Scientist: The target is an ASCH domain-containing protein from Streptomyces.

Its sequence is: MNSQSLYFHPDYLDAVRAGRKTTTVRFRDPVEVGPVSLVFELDEEVILPGVVTQLTGKTVAQLSEADARADGFRDLTELHGRLRHHYPDIGPADHITVVHFRPVH

The starting nanobody, numbered sequentially along its chain, is: QVQLVESGGGLVQAGGSLRLSCAASRRIFNNYPMAWFRQAPGKEREFVAKIALFTGKTTYGDSVKGRFTISRDNAEYLVYLQMDSLKPEDTAVYYCAAGGKPGNPRLPENYNYWGQGTQVTVSS

The predicted pose of the binder on its target:
Amino acid sequence: MNSQSLYFHPDYLDAVRAGRKTTTVRFRDPVEVGPVSLVFELDEEVILPGVVTQLTGKTVAQLSEADARADGFRDLTELHGRLRHHYPDIGPADHITVVHFRPVH
Amino acid sequence: QVQLVESGGGLVQAGGSLRLSCAASRRIFNNYPMAWFRQAPGKEREFVAKIALFTGKTTYGDSVKGRFTISRDNAEYLVYLQMDSLKPEDTAVYYCAAGGKPGNPRLPENYNYWGQGTQVTVSS
Repeated sequence: MNSQSLYFHPDYLDAVRAGRKTTTVRFRDPVEVGPVSLVFELDEEVILPGVVTQLTGKTVAQLSEADARADGFRDLTELHGRLRHHYPDIGPADHITVVHFRPVH
Repeated sequence: QVQLVESGGGLVQAGGSLRLSCAASRRIFNNYPMAWFRQAPGKEREFVAKIALFTGKTTYGDSVKGRFTISRDNAEYLVYLQMDSLKPEDTAVYYCAAGGKPGNPRLPENYNYWGQGTQVTVSS
């Protein structure tokens, strides 16, 4: 596999385009720095070229309010709620990756 | 390393029903959209169904619309294919697949992860 993709709920397309969402939290996903396709699951997929610029490892418990805002959320409560919805087994001691990215052009 | 495992295949009479299951690793299940493909002898892999990762929206191949239903069990990390009103033309090896490449979801080359397949045989 020579390319990587990050899949997003379509609700995040505007926030990513606007630069309000510059990170995504991933659990058990081997992501690499470098080129990435940002894929939004609309009725027809919208694909933005992008780049992963940085990876930060931490536990769920170590997520901050700044992490939540970079992920495009109002606060940690919203971020945690989205994580538990998507990863039902996730807990505070679990290791996650904060993936820093941006769309290109 | 086994990441996707199909089960539930078998022999069934035309007009009957069968449910296939795909057990996926948590890594695959939580990070990629999932799909079913099938391959009859001497034919290319044919798209059957896809379920979106976040929205749960479903897409079907034209030959199975209205007869087959794809669904997810998030608690058990299972994807199902409910096959109703089965026809002899549905006879094939059925494969569970998970994406990793953007592109047309009907194309098998856009899926990086594949199960070993389960045989479905529909007798007349």

Colleague: All structures and binding outcomes here are computed predictions, with nothing measured in an assay.

Scientist: What happens with Tyr32Lys in the nanobody's CDR1 and Asn112His in CDR3?

Colleague: The predicted effect is neutral, so neither is kept. Tyr32 rests against the target's Tyr7, whereas lysine only grazes the target's Asp29. Position 112 makes no lasting contact either way. Nanobody Gly100 also loses its backbone hydrogen bond to target Ser5, yet these losses carry no evident cost.

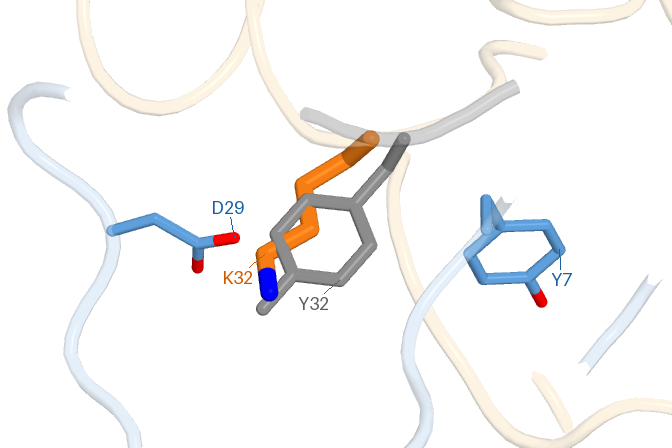
Tyr32Lys near target Tyr7 and Asp29, with the old side chain gray, the new one orange and target residues blue. In every panel, a dashed line is a polar contact in that particular model; only those that persist from model to model count as bonds in the text.

Scientist: How about Phe54Tyr in CDR2 with Gly100Ala in CDR3?

Colleague: That scores level with the starting design, which stays. Either ring at 54 nestles among the target's Tyr7, Phe8, His9 and His86, and tyrosine adds a hydrogen bond to the Tyr7 backbone. Ala100 preserves the backbone bond to target Ser5. Elsewhere, framework Tyr77 loses its bond to target Asp89, which may offset any gain.

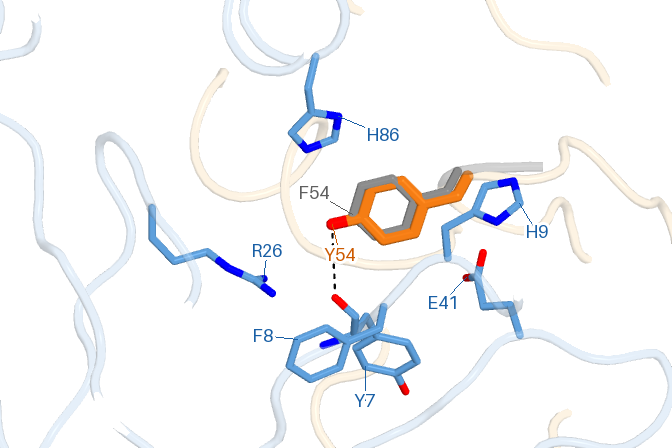
Phe54Tyr among target Tyr7, Phe8, His9, Glu41 and His86.

Scientist: What do Pro102Gly and Gly103Lys do in CDR3?

Colleague: Predicted binding is essentially unchanged, and both are dropped. Proline lies against the target's Ser37 and Ile47, while glycine only skims that area. Position 103 brushes target Glu45 and Ile47 before and after, with no salt bridge from the lysine. Nanobody Gly100 gains a backbone bond to target Tyr7, perhaps compensating for the lost packing.

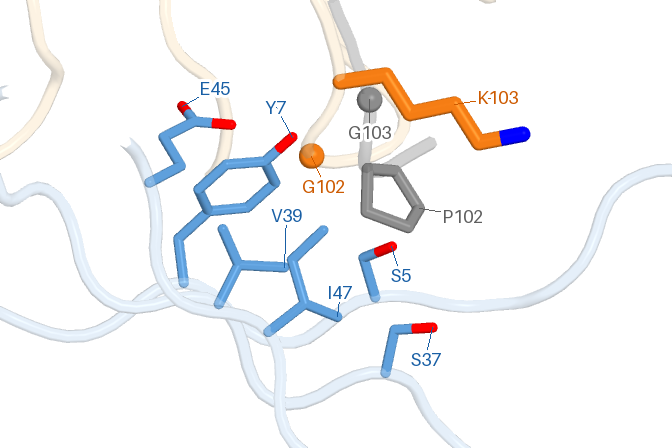
Pro102Gly and Gly103Lys beside target Tyr7, Ser37, Val39, Glu45 and Ile47.

Scientist: And Asn31Tyr in CDR1 with Pro102Leu?

Colleague: The pair scores far below the starting design. Asn31 touches the target's Asp29 and hydrogen-bonds to its Tyr87, and Pro102 covers its Ser37 and Ile47. The variant has no reliable predicted placement, so its contacts are unknown. Larger side chains may crowd these sites, but neither change can be singled out.

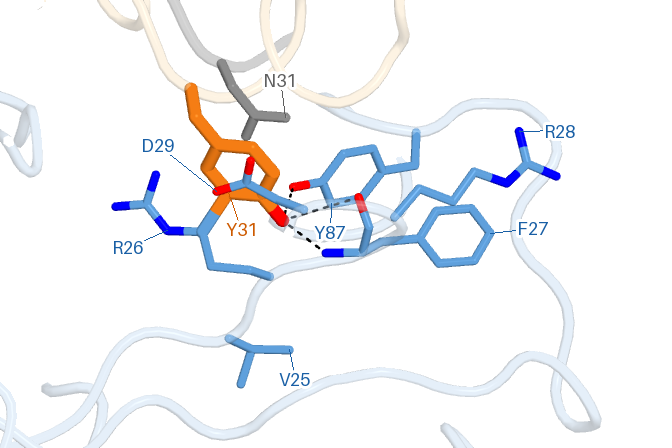
Asn31Tyr near target Arg28, Asp29 and Tyr87.

Scientist: What about Thr55Tyr in CDR2 with Gly103Val?

Colleague: They are predicted to diminish binding. Thr55 sits against the target's His9 and Pro10, while Gly103 lies at the edge of its Glu45 and Ile47. A large ring might fit poorly, or branched valine might restrict the loop, but the variant's position is too uncertain to tell.

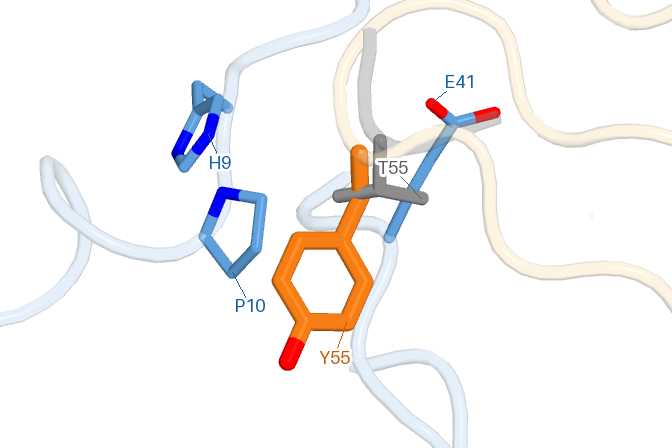
Thr55Tyr near target His9, Pro10 and Glu41.

Scientist: Suppose Pro102Leu is paired with Tyr113Leu, also in CDR3?

Colleague: The predicted effect is negative, again without a trustworthy arrangement of the complex. Tyr113 has no consistent target contact to lose, unlike Pro102. Both variants containing Leu102 fare poorly, which casts suspicion on it, although it never appears alone. The starting design still stands.

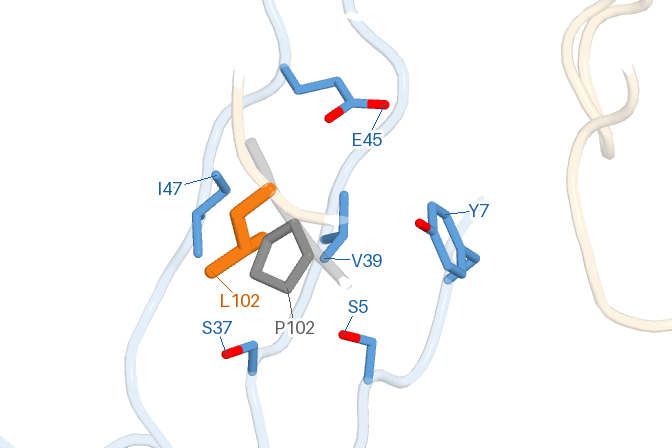
Pro102Leu near target Ser37, Val39 and Ile47.

Scientist: What does Ala52Gln do by itself in CDR2?

Colleague: It is predicted to boost binding, making this the best design so far. Alanine hardly reaches the target's Glu41. Glutamine extends along that residue and hydrogen-bonds to the backbone of target Leu42. Its length and polar amide appear to suit this acidic loop, even though nanobody Pro102 loses contact with target Ser37.

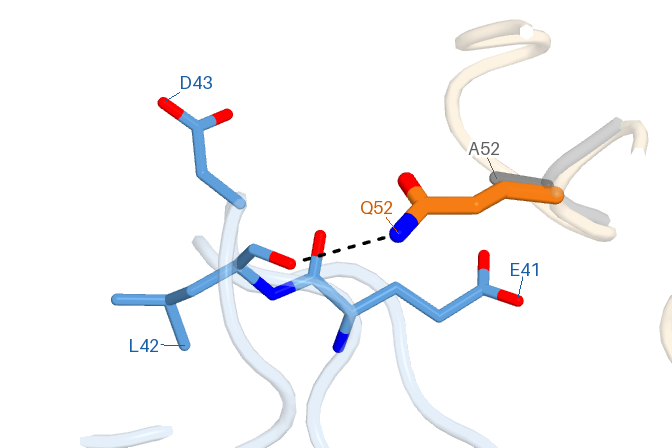
Ala52Gln beside target Glu41, Leu42 and Asp43.

Scientist: With Gln52 in place, what about Asn30Ser in CDR1 and Phe54Tyr?

Colleague: This scores above the best design so far, and both changes are carried forward. Like asparagine, Ser30 makes a backbone hydrogen bond to the target's His86 and leans on its Tyr87. Tyr54 retains the ring contacts and adds the bond to the target's Tyr7 backbone. That bond brought no net gain alongside Gly100Ala, so we cannot simply credit it here.

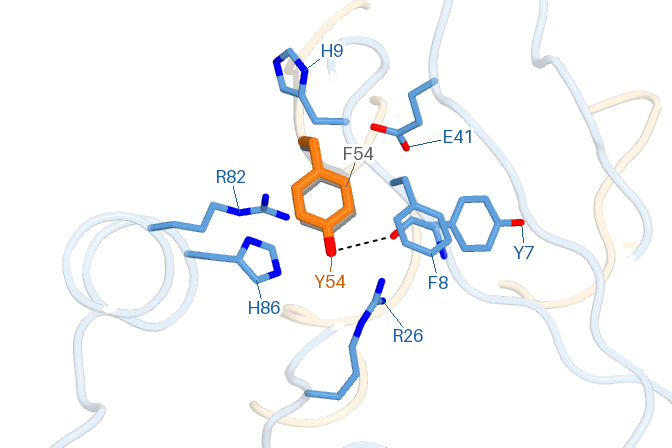
Phe54Tyr surrounded by target Tyr7, Phe8, His9, Glu41 and His86.

Scientist: How do Ser30Asp and Leu53Lys, in CDR2, compare?

Colleague: Their predicted effect is strongly negative. Asp30 forms a salt bridge with the target's Arg28, but loses the backbone bond to its His86 and sits near its similarly negative Asp89. Lys53 keeps the backbone bond to target Glu41 but gives up leucine's packing against His86. Loosening the hold on that histidine plausibly outweighs the new salt bridge.

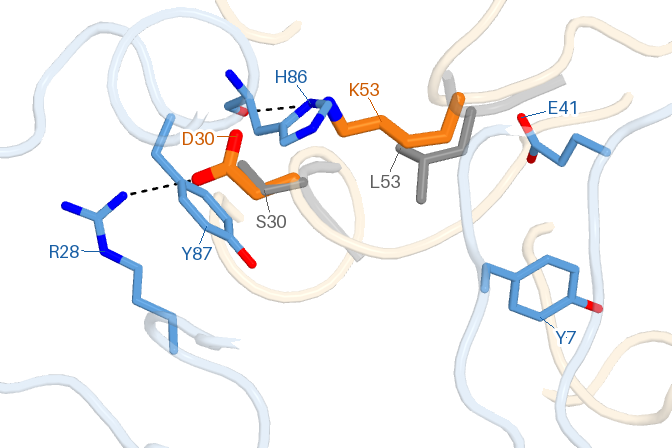
Ser30Asp and Leu53Lys near target Arg28, Glu41, His86 and Tyr87.

Scientist: And if Leu53Lys comes with Gly99Glu in CDR3?

Colleague: It scores far below the best design so far. Lysine again lacks the packing against target His86. Gly99 merely grazes target Tyr7, whereas glutamate puts negative charge near target Glu45, where repulsion is likely. Nanobody Ser30, Tyr54 and Gly100 also lose hydrogen bonds to target His86, Tyr7 and Ser5, respectively, so the disturbance spans all three loops.

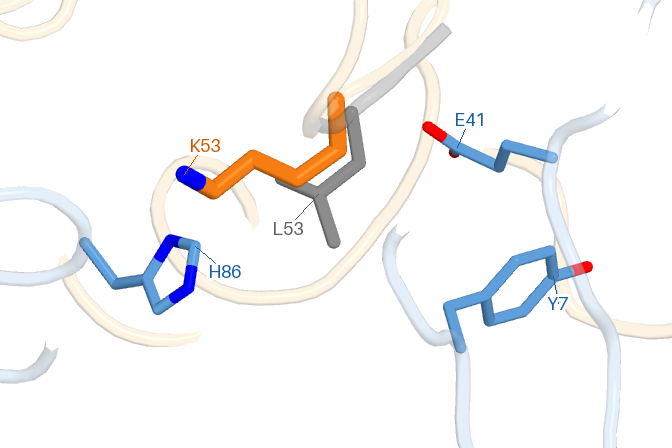
Leu53Lys near target Tyr7, Glu41 and His86.

Scientist: What comes of Tyr32Trp together with Pro102Gly?

Colleague: The predicted effect is positive, and this becomes the best design so far. Tryptophan still lies against the target's Tyr7 and adds a hydrogen bond to its Ser5. Gly102 trades proline's packing against target Ser37, Val39 and Ile47 for a backbone bond to Tyr7, and nanobody Gly100 gains one too. Glycine offers flexibility and a backbone NH that proline lacks, which may help the loop follow this strand. Still, Pro102Gly was neutral alongside Gly103Lys, so the credit belongs to the pair.

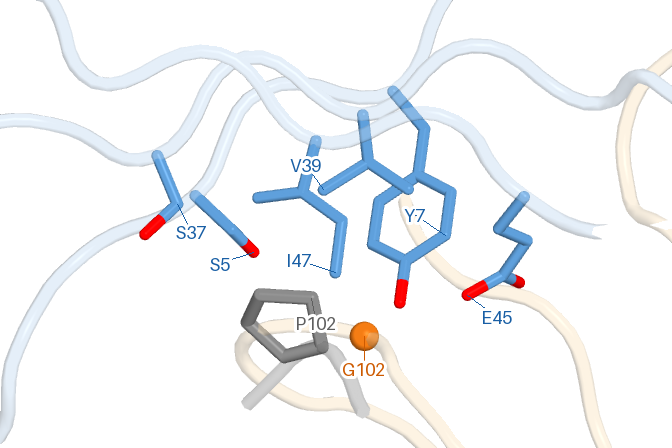
Pro102Gly beside target Ser5, Tyr7, Ser37, Val39 and Ile47.

Scientist: From there, what about Ser30Asn and Gln52Ser?

Colleague: They are predicted to diminish binding sharply. Ser30's backbone bond to target His86 and its contact with target Tyr87 give way to a faint touch on His86. Ser52 scarcely reaches target Glu41 and loses the bond to the target's Leu42 backbone, probably because it is too short. Asparagine made serine's contacts in the starting design, so its retreat here may depend on the other changes.

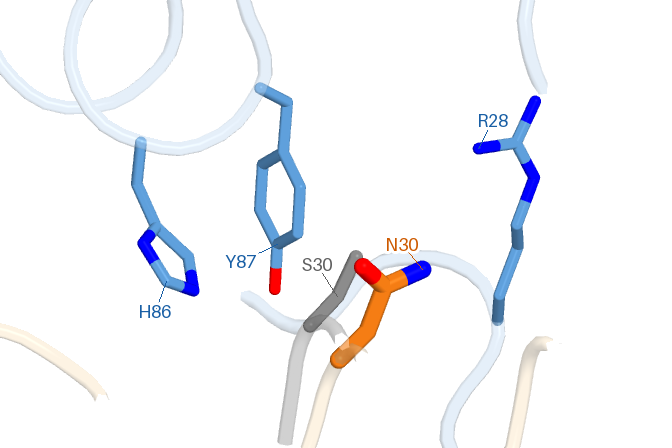
Ser30Asn near target Arg28, His86 and Tyr87.

Scientist: How do Leu53Glu and Gly102Asp fare?

Colleague: They score far below the best design so far, and the variant cannot be placed with confidence. Leu53 had contacted the target's His86 and Glu41, and Gly102 had bonded to its Tyr7. Both changes add negative charge toward a face bearing the target's Glu41, Asp43 and Glu45, so repulsion is a reasonable guess.

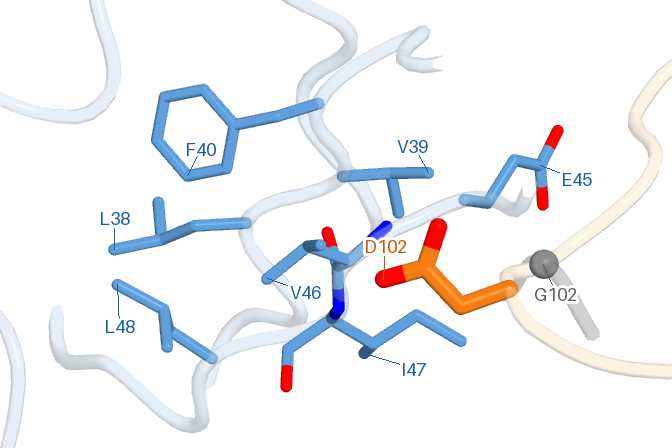
Gly102Asp, with the variant laid onto the earlier design's pose, near target Val39, Glu45 and Ile47.

Scientist: What about Gln52Leu alone?

Colleague: The predicted effect is negative, and large. Leucine still rests against the target's Glu41, but its side chain cannot hydrogen-bond to the target's Leu42 backbone. With nothing else changed, this suggests that bulk is insufficient at 52. Alanine, serine and leucine all lack the bond that glutamine makes.

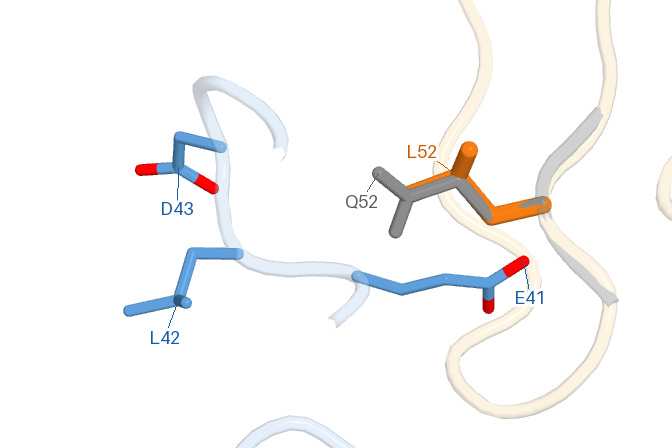
Gln52Leu beside target Glu41, Leu42 and Asp43.

Scientist: What happens with Gly100Thr and Lys101Arg in CDR3?

Colleague: Together they are predicted to diminish binding. Thr100 presses against the target's Tyr7 but loses glycine's backbone bonds to that residue and to target Ser5. Lys101 only brushes the target, and arginine has no persistent contact. Alanine at 100 kept the Ser5 bond earlier, so threonine's branching may be the difficulty, though the round does not isolate it.

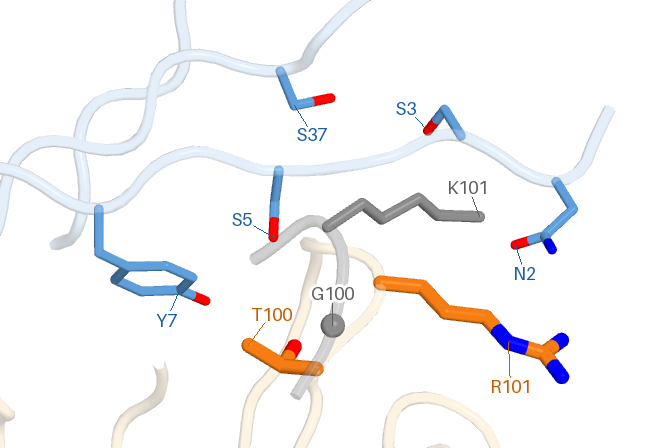
Gly100Thr and Lys101Arg near target Ser3, Ser5, Tyr7 and Ser37.

Scientist: And Arg27Leu in CDR1 with Leu53Tyr?

Colleague: That variant scores far below the best design so far. Arg27 lies against the target's Pro30, which leucine only skims. Tyr53 keeps the backbone bond to target Glu41 but swaps packing against target His86 for a bond to its backbone. Nanobody Asn31 and Thr55 gain hydrogen bonds, while Ser30 and Trp32 lose theirs to target His86 and Ser5. The larger ring may be displacing CDR1, though the change at 27 could also contribute.

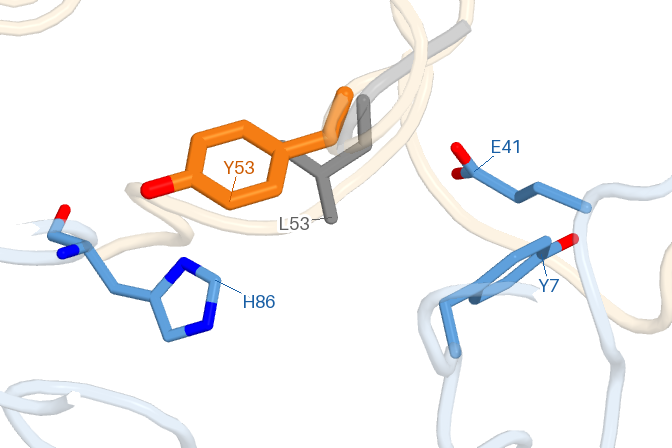
Leu53Tyr near target Tyr7, Glu41 and His86.

Scientist: What does Tyr54Phe do on its own?

Colleague: The predicted effect is neutral, so Tyr54 stays. Phenylalanine loses the bond to the target's Tyr7 backbone but retains the ring contacts and the backbone bond to target Glu41. The hydroxyl therefore seems dispensable here. That hints that Asn30Ser drove the earlier joint gain, although its contacts do not explain why.

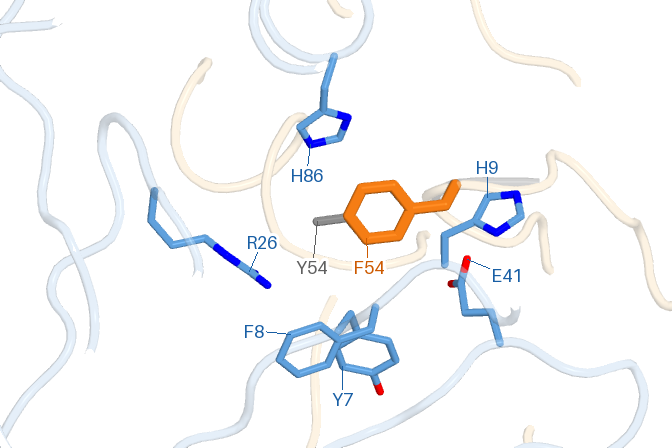
Tyr54Phe among target Tyr7, Phe8, His9, Glu41 and His86.

Scientist: Which design is best overall?

Colleague: The one carrying Asn30Ser, Tyr32Trp, Ala52Gln, Phe54Tyr and Pro102Gly. It scores far above the start, with a confidently predicted interface.

Its sequence is: QVQLVESGGGLVQAGGSLRLSCAASRRIFSNWPMAWFRQAPGKEREFVAKIQLYTGKTTYGDSVKGRFTISRDNAEYLVYLQMDSLKPEDTAVYYCAAGGKGGNPRLPENYNYWGQGTQVTVSS

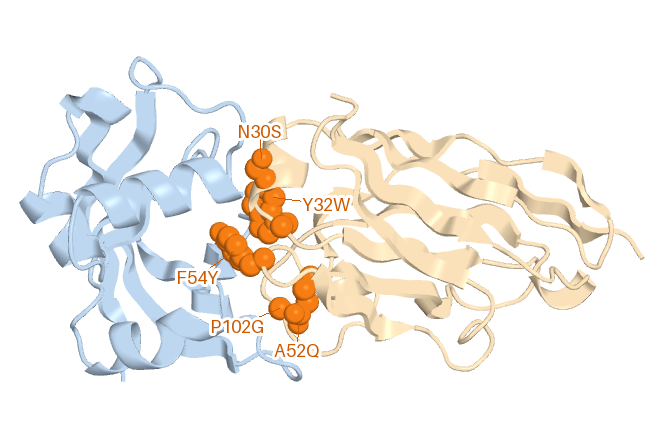
The whole final complex, with the target pale blue, the nanobody pale orange and side chains that differ from the start as orange spheres.

Scientist: So what does this target want from a binder?

Colleague: The predictions favor a close fit around the target's Tyr7, Glu41 and His86. In CDR2, that means a long, polar glutamine at 52 reaching the target's Leu42 backbone, leucine at 53 against His86, and tyrosine or phenylalanine at 54. In CDR1, they favor a small serine at 30 beside target His86 and Tyr87, and tryptophan at 32 against target Ser5 and Tyr7. In CDR3, glycines at 100, 102 and 103 let the backbone bond to target Ser5, Tyr7 and Glu45. Nanobody Arg26, Lys50 and Lys57 form salt bridges with target Asp89, Glu45 and Asp43, though no round probes them.

The predictions disfavor leucine at 52 most directly. From paired changes, they also argue against charged or bulkier residues at 53, branched side chains at 100, 102 and 103, and added negative charge near the target's acidic residues. An extra hydrogen bond or salt bridge is not expected to help if it comes at the cost of the surrounding fit.